The target is a head decoration protein from Alphaproteobacteria, possibly a single domain of it: MADVYASNTPSLTSPAIDGEMVAPNDTQPLGQVSRAIYVGGAGTISAELASGTQVTFSAVPAGMILPLRLRKVNATGTTASGIVALW

The starting binder is a 123-residue nanobody: EVQLLESGGGEVQPGGSLRLSCAASGFTGDVLAMSWYRQAPGKQREWVSVISRDGEAFYAESVKGRFTISRDNAKNTLYLQMSSLRAEDTAVYYCVRISYVRIGGTLEFDFYWGQGTLVTVKP

Predicted structure:
Amino acid sequence: MADVYASNTPSLTSPAIDGEMVAPNDTQPLGQVSRAIYVGGAGTISAELASGTQVTFSAVPAGMILPLRLRKVNATGTTASGIVALW
Amino acid sequence: EVQLLESGGGEVQPGGSLRLSCAASGFTGDVLAMSWYRQAPGKQREWVSVISRDGEAFYAESVKGRFTISRDNAKNTLYLQMSSLRAEDTAVYYCVRISYVRIGGTLEFDFYWGQGTLVTVKP
Repeated sequence: MADVYASNTPSLTSPAIDGEMVAPNDTQPLGQVSRAIYVGGAGTISAELASGTQVTFSAVPAGMILPLRLRKVNATGTTASGIVALW
Repeated sequence: EVQLLESGGGEVQPGGSLRLSCAASGFTGDVLAMSWYRQAPGKQREWVSVISRDGEAFYAESVKGRFTISRDNAKNTLYLQMSSLRAEDTAVYYCVRISYVRIGGTLEFDFYWGQGTLVTVKP
């Protein structure tokens, strides 16, 4: 675990929420379904909800917290960066 | 036709309180979440708080315990109750609406920003 990841993640409310840097991947799901995601660099996010529904977020600004339950963040269609899954 | 109108900004002394409001009108998509951002002079815009459609709230660490986000669905209005204000809270505060629509089998999301309301905490 690198302090760099911790320093790039905005603080969340209590209780403390764990997080993991996301490497967008078309076939590999997240280690666990998120409760929220943090977006460090602006762009588009293509993702799969816990339900299996495909979603696209366009023009996501930097520093956005999205309170979404995601199973996967796709590589195809994702141009945002610095994505952290939070649970 | 689509509008986000922030209000409630102003000057306040350190330790003071303000309540910001954001009235939404003209939107046809469903809301996923609403959020507050702020931008201090000469600084990057930063996230403050977000509230989901289900009412779950998240806060930046710098405001946790001092700010409360809430929403009145009947009035289609977002609030930010700010207390224990400090000089570093001086900024233009922006309301952000995260909307979505279903297009075929996919949900597509868009982000809408208000014009901002200025909060000044005097040194």

The site is a largely nonpolar surface built mainly from target strands T53–S58 and G63–P67 and the loop between them, together with target R35, A36 and L68. All structures and outcomes here are computed rather than measured, so every effect on binding is a prediction. Numbering runs sequentially along each chain and follows no antibody scheme.

In the starting model, the binder's CDR3 lies along the first of these strands: L107 and F109 form backbone hydrogen bonds with it, while F111 rests against target F57, V60, P61, M64 and L66. The binder's framework, CDR1 and CDR2 cover the second strand and its surroundings. Each design is made from the best so far, the incumbent, and compared with it. All replacements are in the binder.

## Design 1: E56 and L107

Consider E56→D + L107→T. Relative to the starting binder, predicted affinity is lowered. E56 forms a salt bridge with target R35, and L107 lies against target T53 and V55 while pairing with the backbone of Q54 and T56. Aspartate shortens the acid's reach and threonine offers less nonpolar surface. Either could matter, but the variant has no reliable pose to show which. The starting binder remains the incumbent.

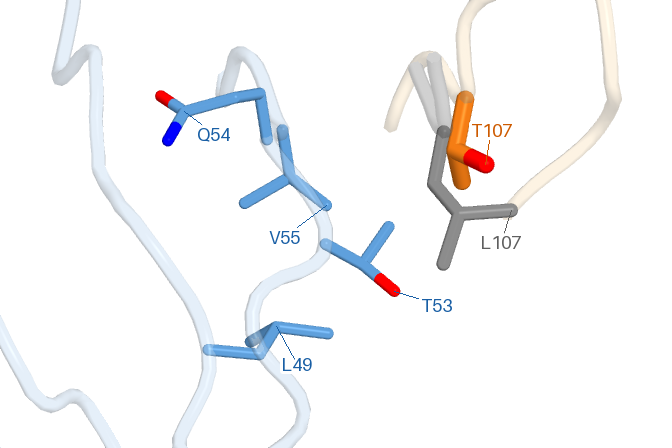
L107→T beside target L49, T53, Q54 and V55, with the old side chain gray, the new one orange and target residues blue. Each close-up shows one of several predicted models, with close polar atoms joined by dashes; a bond that most other predictions lack is treated as absent in the text.

## Design 2: L32 and F58

In mutant L32→Y + F58→Y, predicted target binding is enhanced. Y32 keeps the leucine's contact with target L68 and adds a hydrogen bond to the backbone of target P67. Where F58 meets target L12 and A36, Y58 meets A36, I65 and P67. Elsewhere, F109 gains contact with target T56, while A33 leaves target P67 and V50 leaves target I65.

Tyrosine combines a broad ring with a hydrogen-bonding hydroxyl, which plausibly suits a nonpolar patch with exposed backbone. Both replacements are carried forward.

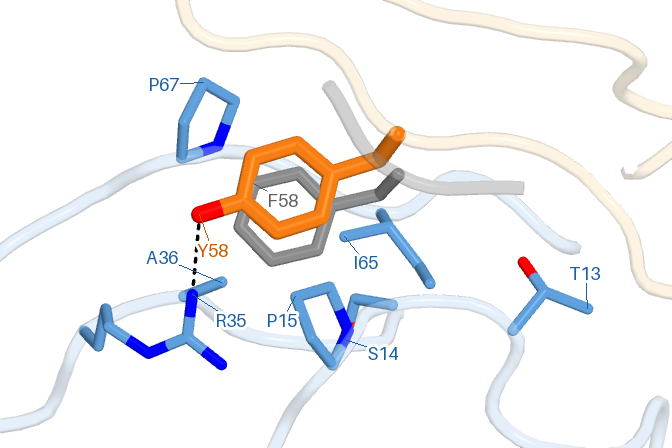
F58→Y among target residues including R35, A36, I65 and P67.

## Design 3: F109

F109→N on the binder sends computed binding far below the incumbent's. F109 covers target V55, T56 and F57, and its backbone bonds to target T56 and S58. Asparagine could in principle keep those backbone bonds, yet the variant cannot be placed with confidence. The likely inference is that strand pairing here needs support from a large nonpolar side chain. F109 stays.

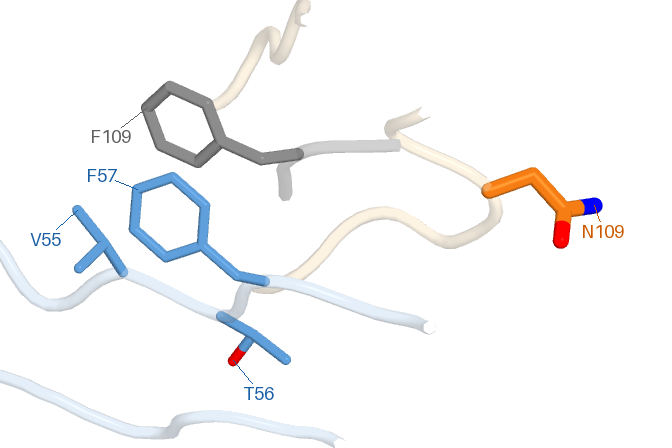
F109→N, laid onto the incumbent's pose, beside target V55, T56 and F57.

## Design 4: Y32 and E56

Consider Y32→V + E56→D. Expected affinity is sharply lowered, and the pair is discarded. No dependable complex emerges. Valine cannot supply the side-chain hydrogen bond from Y32 to target P67 and has less reach toward target L68. E56 has no steady target contact in this incumbent, so suspicion falls on position 32, although the effects are not separated.

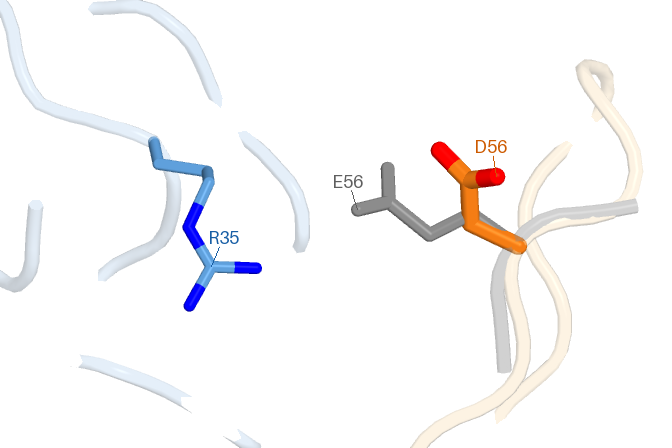
E56→D, laid onto the incumbent's pose, near target R35.

## Design 5: V101

In mutant V101→T, modelled binding is essentially preserved. Threonine is close to valine in shape, and neither makes a lasting target contact at this CDR3 position, which may be why the added polarity is tolerated. Y58 picks up contact with target L12 to no evident benefit. The incumbent stands.

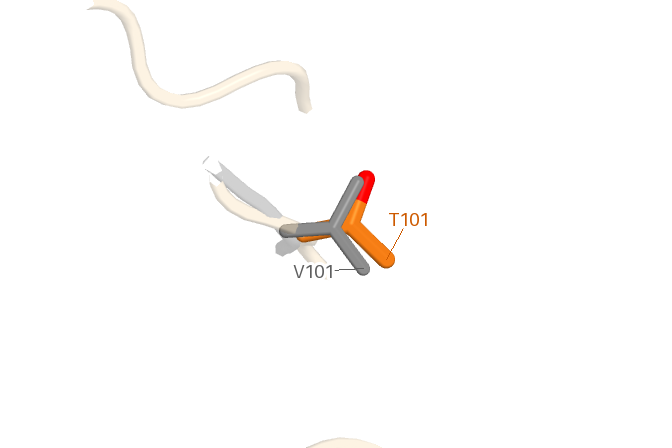
V101→T, with no target residue close enough to draw.

## Design 6: Y59 and F109

With Y59→D + F109→L on the binder, predicted binding is down against the incumbent. Y59 has no stable contact, and D59 only grazes target S11, L12 and T13. L109 retains packing against target V55 and F57 and the backbone bond to T56, but loses packing against T56 and the bond to S58.

Among other changes, Y32 loses its bond to target P67 and W113 leaves target P61, while Y37 gains a bond to the backbone of target I65. Leucine may fill the space less well than phenylalanine, though D59 could share the cost. Neither is kept.

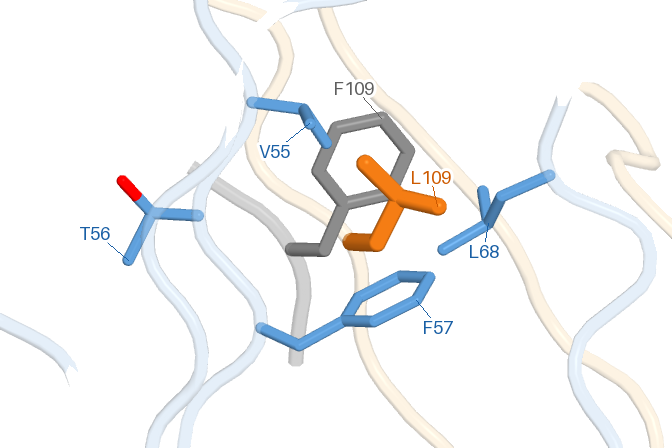
F109→L beside target V55, T56, F57 and L68.

## Design 7: V50

Consider V50→W. Relative to the incumbent, computed affinity is greatly lowered. V50 sits against target P67, whereas the tryptophan variant finds no trustworthy pose. Both residues are hydrophobic, so shape is the likelier problem: an indole ring probably cannot fit where valine does. V50 is retained.

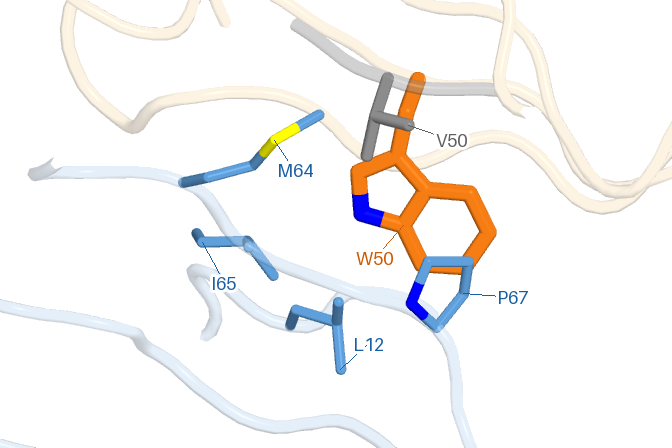
V50→W near target L12, M64, I65 and P67.

## Design 8: I103

In mutant I103→R, predicted binding is enhanced. Neither residue engages the target steadily, and the only noted change is that F109 loses packing against target T56, so the contacts do not explain the gain. Arginine generally suits solvent exposure better than isoleucine, but that is conjecture here. R103 joins the incumbent.

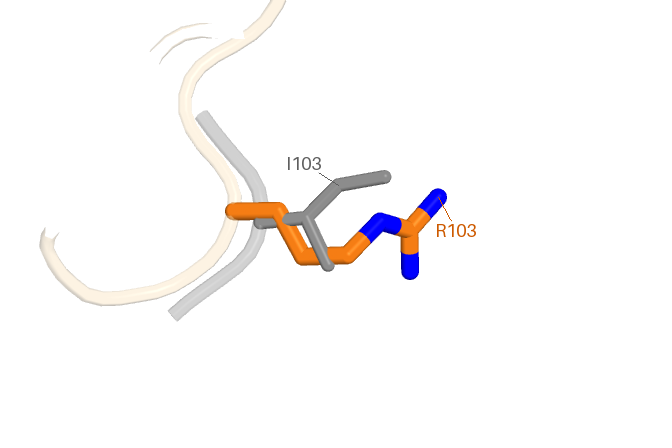
I103→R, with no target residue within drawing range.

## Design 9: F109 and D110

F109→S + D110→F on the binder takes expected binding steeply down, and both are dropped. In the incumbent, F109 lies over target V55 and F57, while D110 merely brushes target S58. The variant's placement is uncertain. As in design 3, a small polar residue replaces the ring at 109, and a new ring next door apparently cannot stand in for it, perhaps because successive side chains of a strand point opposite ways.

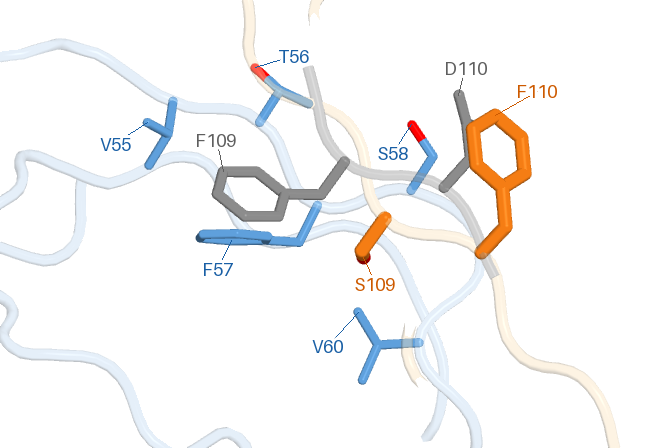
F109→S + D110→F beside target V55, T56, F57, S58 and V60.

## Design 10: V31

Consider V31→D. Relative to the incumbent, predicted affinity is raised. This CDR1 position neighbours Y32 but has no persistent target contact with either side chain. V50 loses contact with target M64, which offers no explanation for the improvement. D31 is carried forward.

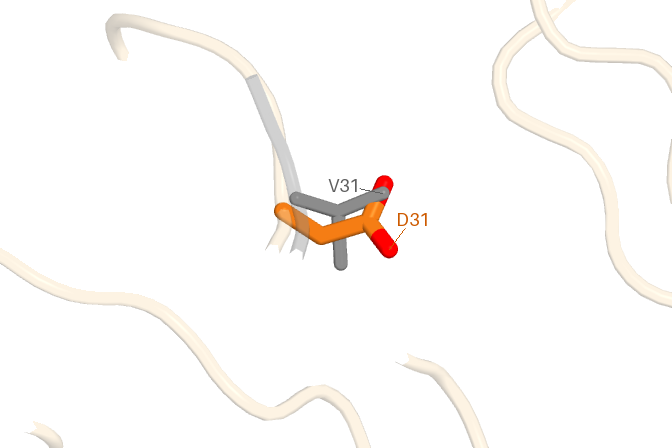
V31→D, with no target residue near enough to show.

## Design 11: Y59 and V101

In mutant Y59→F + V101→T, computed binding is enhanced. Neither position holds a steady target contact before or after, though V50 regains its packing against target M64. V101→T alone is neutral in design 5, which hints at an indirect effect of F59 or of the combination; the background has since changed, however, so credit remains uncertain. Both enter the incumbent.

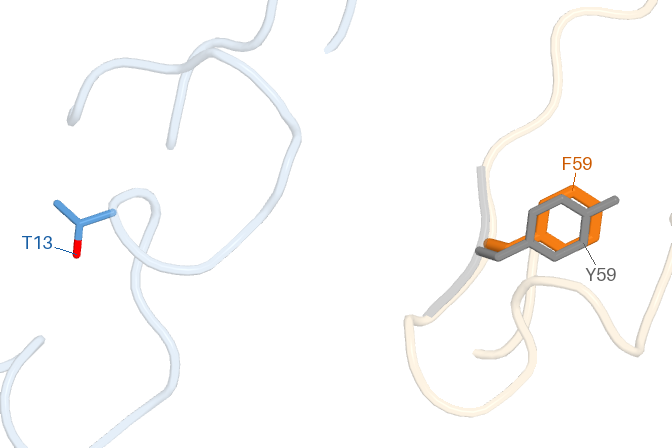
Y59→F near target T13.

## Design 12: Y32

Y32→L on the binder brings predicted binding down from the incumbent's level. Leucine, the starting residue, still reaches target L68 but gives up both packing and hydrogen bonding with target P67. A33 comes into contact with that proline, and V50 parts from target M64. This reversion isolates one half of design 2 and supports a contribution from the tyrosine itself, probably through its hold on target P67. Y32 stays.

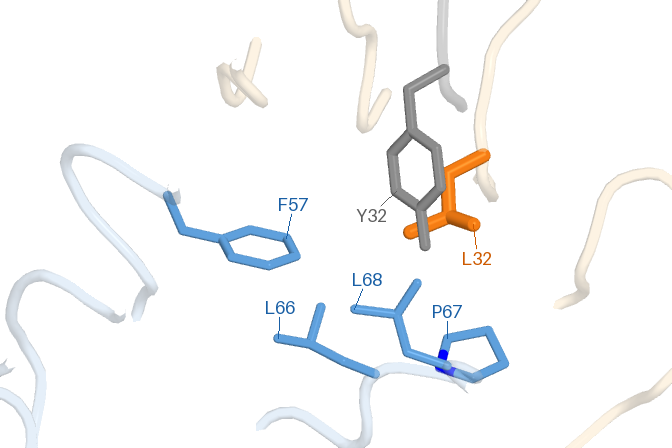
Y32→L beside target F57, L66, P67 and L68.

## Design 13: V50 and I98

Consider V50→K + I98→M. Modelled affinity is lowered by a wide margin. In the incumbent, V50 nestles against target M64 and P67, and I98 lightly touches target M64 and L66. The variant yields no credible arrangement. Burying a long, charged lysine on this nonpolar patch would be costly, although the methionine may also contribute. The incumbent is unchanged.

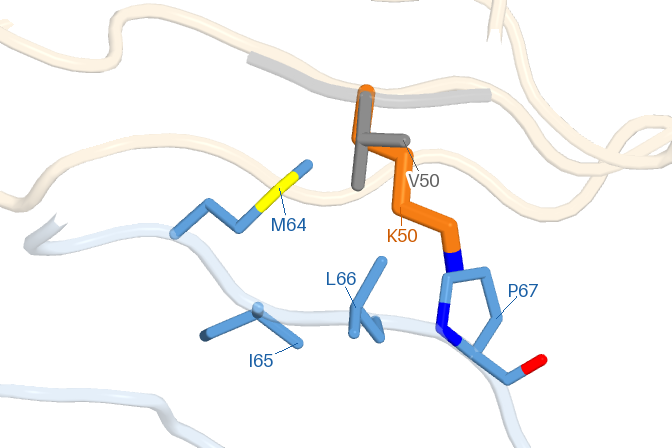
V50→K, laid onto the incumbent's pose, beside target M64, I65, L66 and P67.

## Design 14: S52 and T106

In mutant S52→R + T106→Y, expected binding is severely diminished. Both original residues are small and touch the target directly, S52 at P67 and T106 at Q54 and V55. Larger side chains may crowd either spot, and arginine brings positive charge near target R35 and R69. Without a reliable pose, these remain possibilities. Neither replacement is adopted.

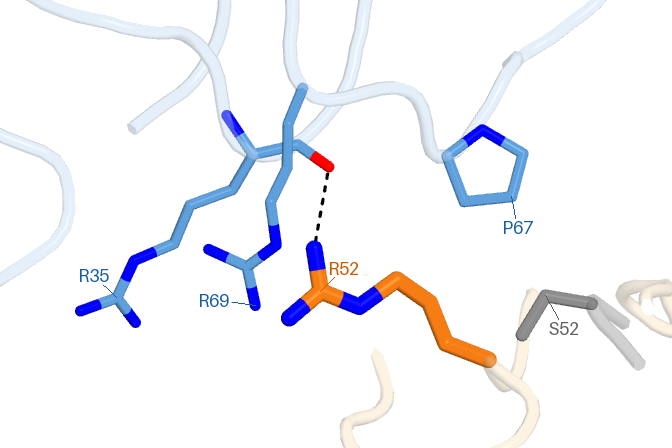
S52→R near target R35, P67 and R69.

## Design 15: V50 and F109

With V50→I + F109→L on the binder, predicted binding is far down, and the incumbent stands. V50 fits against target M64 and P67, and F109 against target V55, T56 and F57; the variant's contacts cannot be assigned with confidence. The loss exceeds that of design 6, which also carries L109. Even an extra methylene at 50 may therefore be unwelcome, though the designs differ elsewhere too.

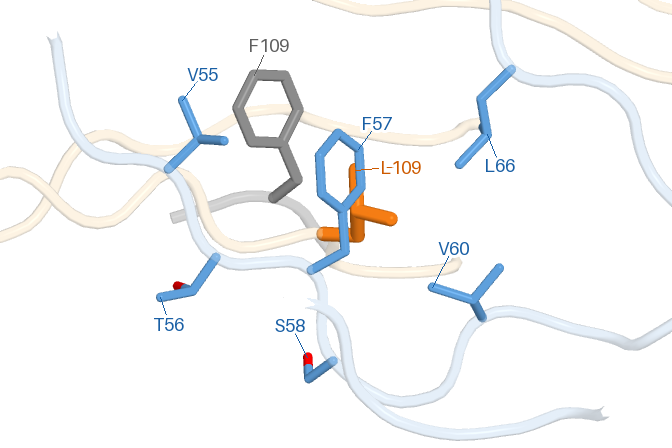
F109→L, laid onto the incumbent's pose, among target residues including V55, T56, F57 and S58.

## Design 16: E108

Consider E108→L. Computed affinity is neither appreciably raised nor lowered. Both side chains only skim target T56, suggesting that this position faces away from the surface its neighbours cover. E56 recovers its salt bridge with target R35, while S52 loses contact with target P67 and D110 loses a hydrogen bond to target S58. The incumbent keeps E108.

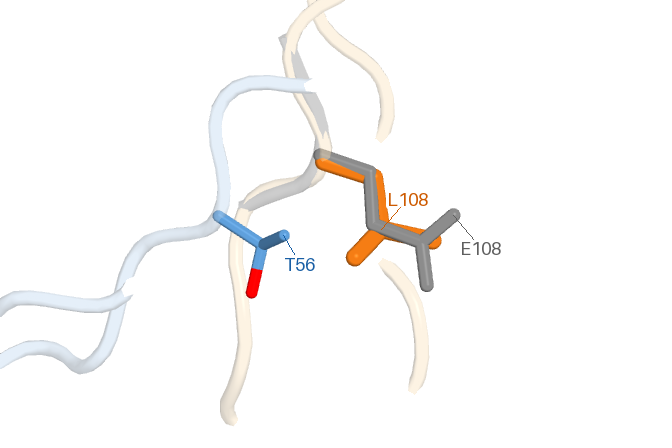
E108→L beside target T56.

## Design 17: L107 and D110

In mutant L107→S + D110→I, predicted binding is greatly diminished. S107 loses the leucine's packing against target T53 and V55 and its backbone bonds to target Q54 and T56, leaving only glancing contact. I110 cannot make the aspartate's hydrogen bond to target S58. T106, F109 and F111 also lose contacts along the same target strand, suggesting that the pair loosens this whole stretch of CDR3. Both are set aside.

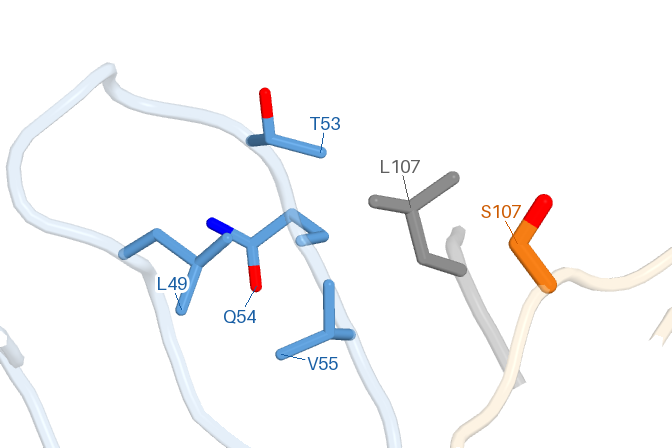
L107→S beside target L49, T53, Q54 and V55.

## Design 18: S52

S52→M on the binder drives modelled binding far down against the incumbent. Methionine still touches target P67, as serine does, but the binder shifts: V50 separates from target M64, Y58 from target A36, and F109 loses packing against target T56. The longer side chain seems to keep its own contact by displacing others, consistent with crowding by arginine in design 14. S52 stays.

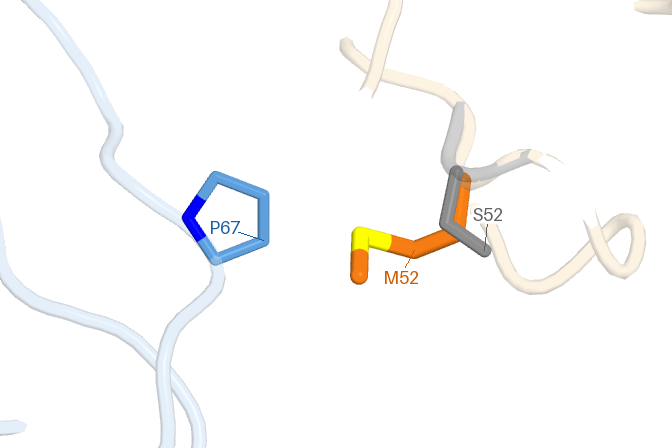
S52→M beside target P67, with the old binder laid onto the new pose.

## The resulting binder and what the target favors

The best design overall is design 11: EVQLLESGGGEVQPGGSLRLSCAASGFTGDDYAMSWYRQAPGKQREWVSVISRDGEAYFAESVKGRFTISRDNAKNTLYLQMSSLRAEDTAVYYCVRISYTRRGGTLEFDFYWGQGTLVTVKP

It carries V31→D + L32→Y + F58→Y + Y59→F + V101→T + I103→R. It is predicted to bind far better than the starting nanobody, and its interface is modelled with confidence.

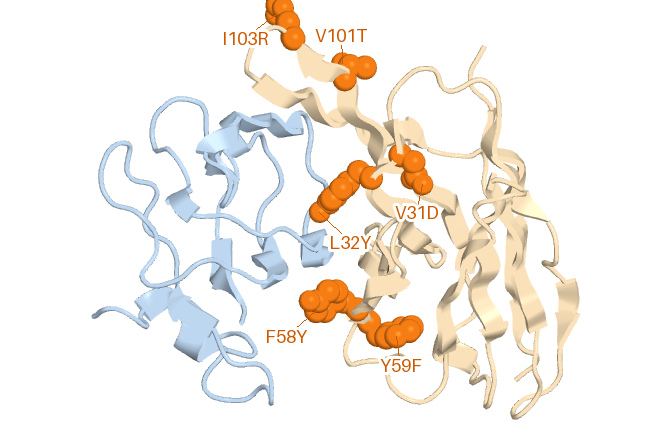
The whole final complex, with the target pale blue, the binder pale orange and side chains that differ from the start as orange spheres.

The predictions favor a CDR3 that pairs its backbone with target Q54, T56 and S58 and covers the adjoining surface with large nonpolar side chains: leucine at 107 and phenylalanine at 109. T106 and D110 add contacts along this strand. F111 and framework Y37, W47 and W113 cover the target loop and the next strand, although they are never varied.

Around target P67, the models favor tyrosine at binder position 32, able both to pack and to hydrogen-bond to backbone, with a compact valine at 50 and a small serine at 52. Y58 completes this patch, but its separate value is untested. Gains also accompany D31, R103 and the F59 and T101 pair, so positions outside the interface deserve exploration even when contacts cannot explain their effect.

The predictions argue against bulk or charge at 50 and 52, smaller aliphatic residues at 32, and small polar residues at 107 and 109, with the clearest evidence coming from single replacements at 32, 50, 52 and 109. At the closely packed positions, they favor matching size and shape as well as hydrophobicity.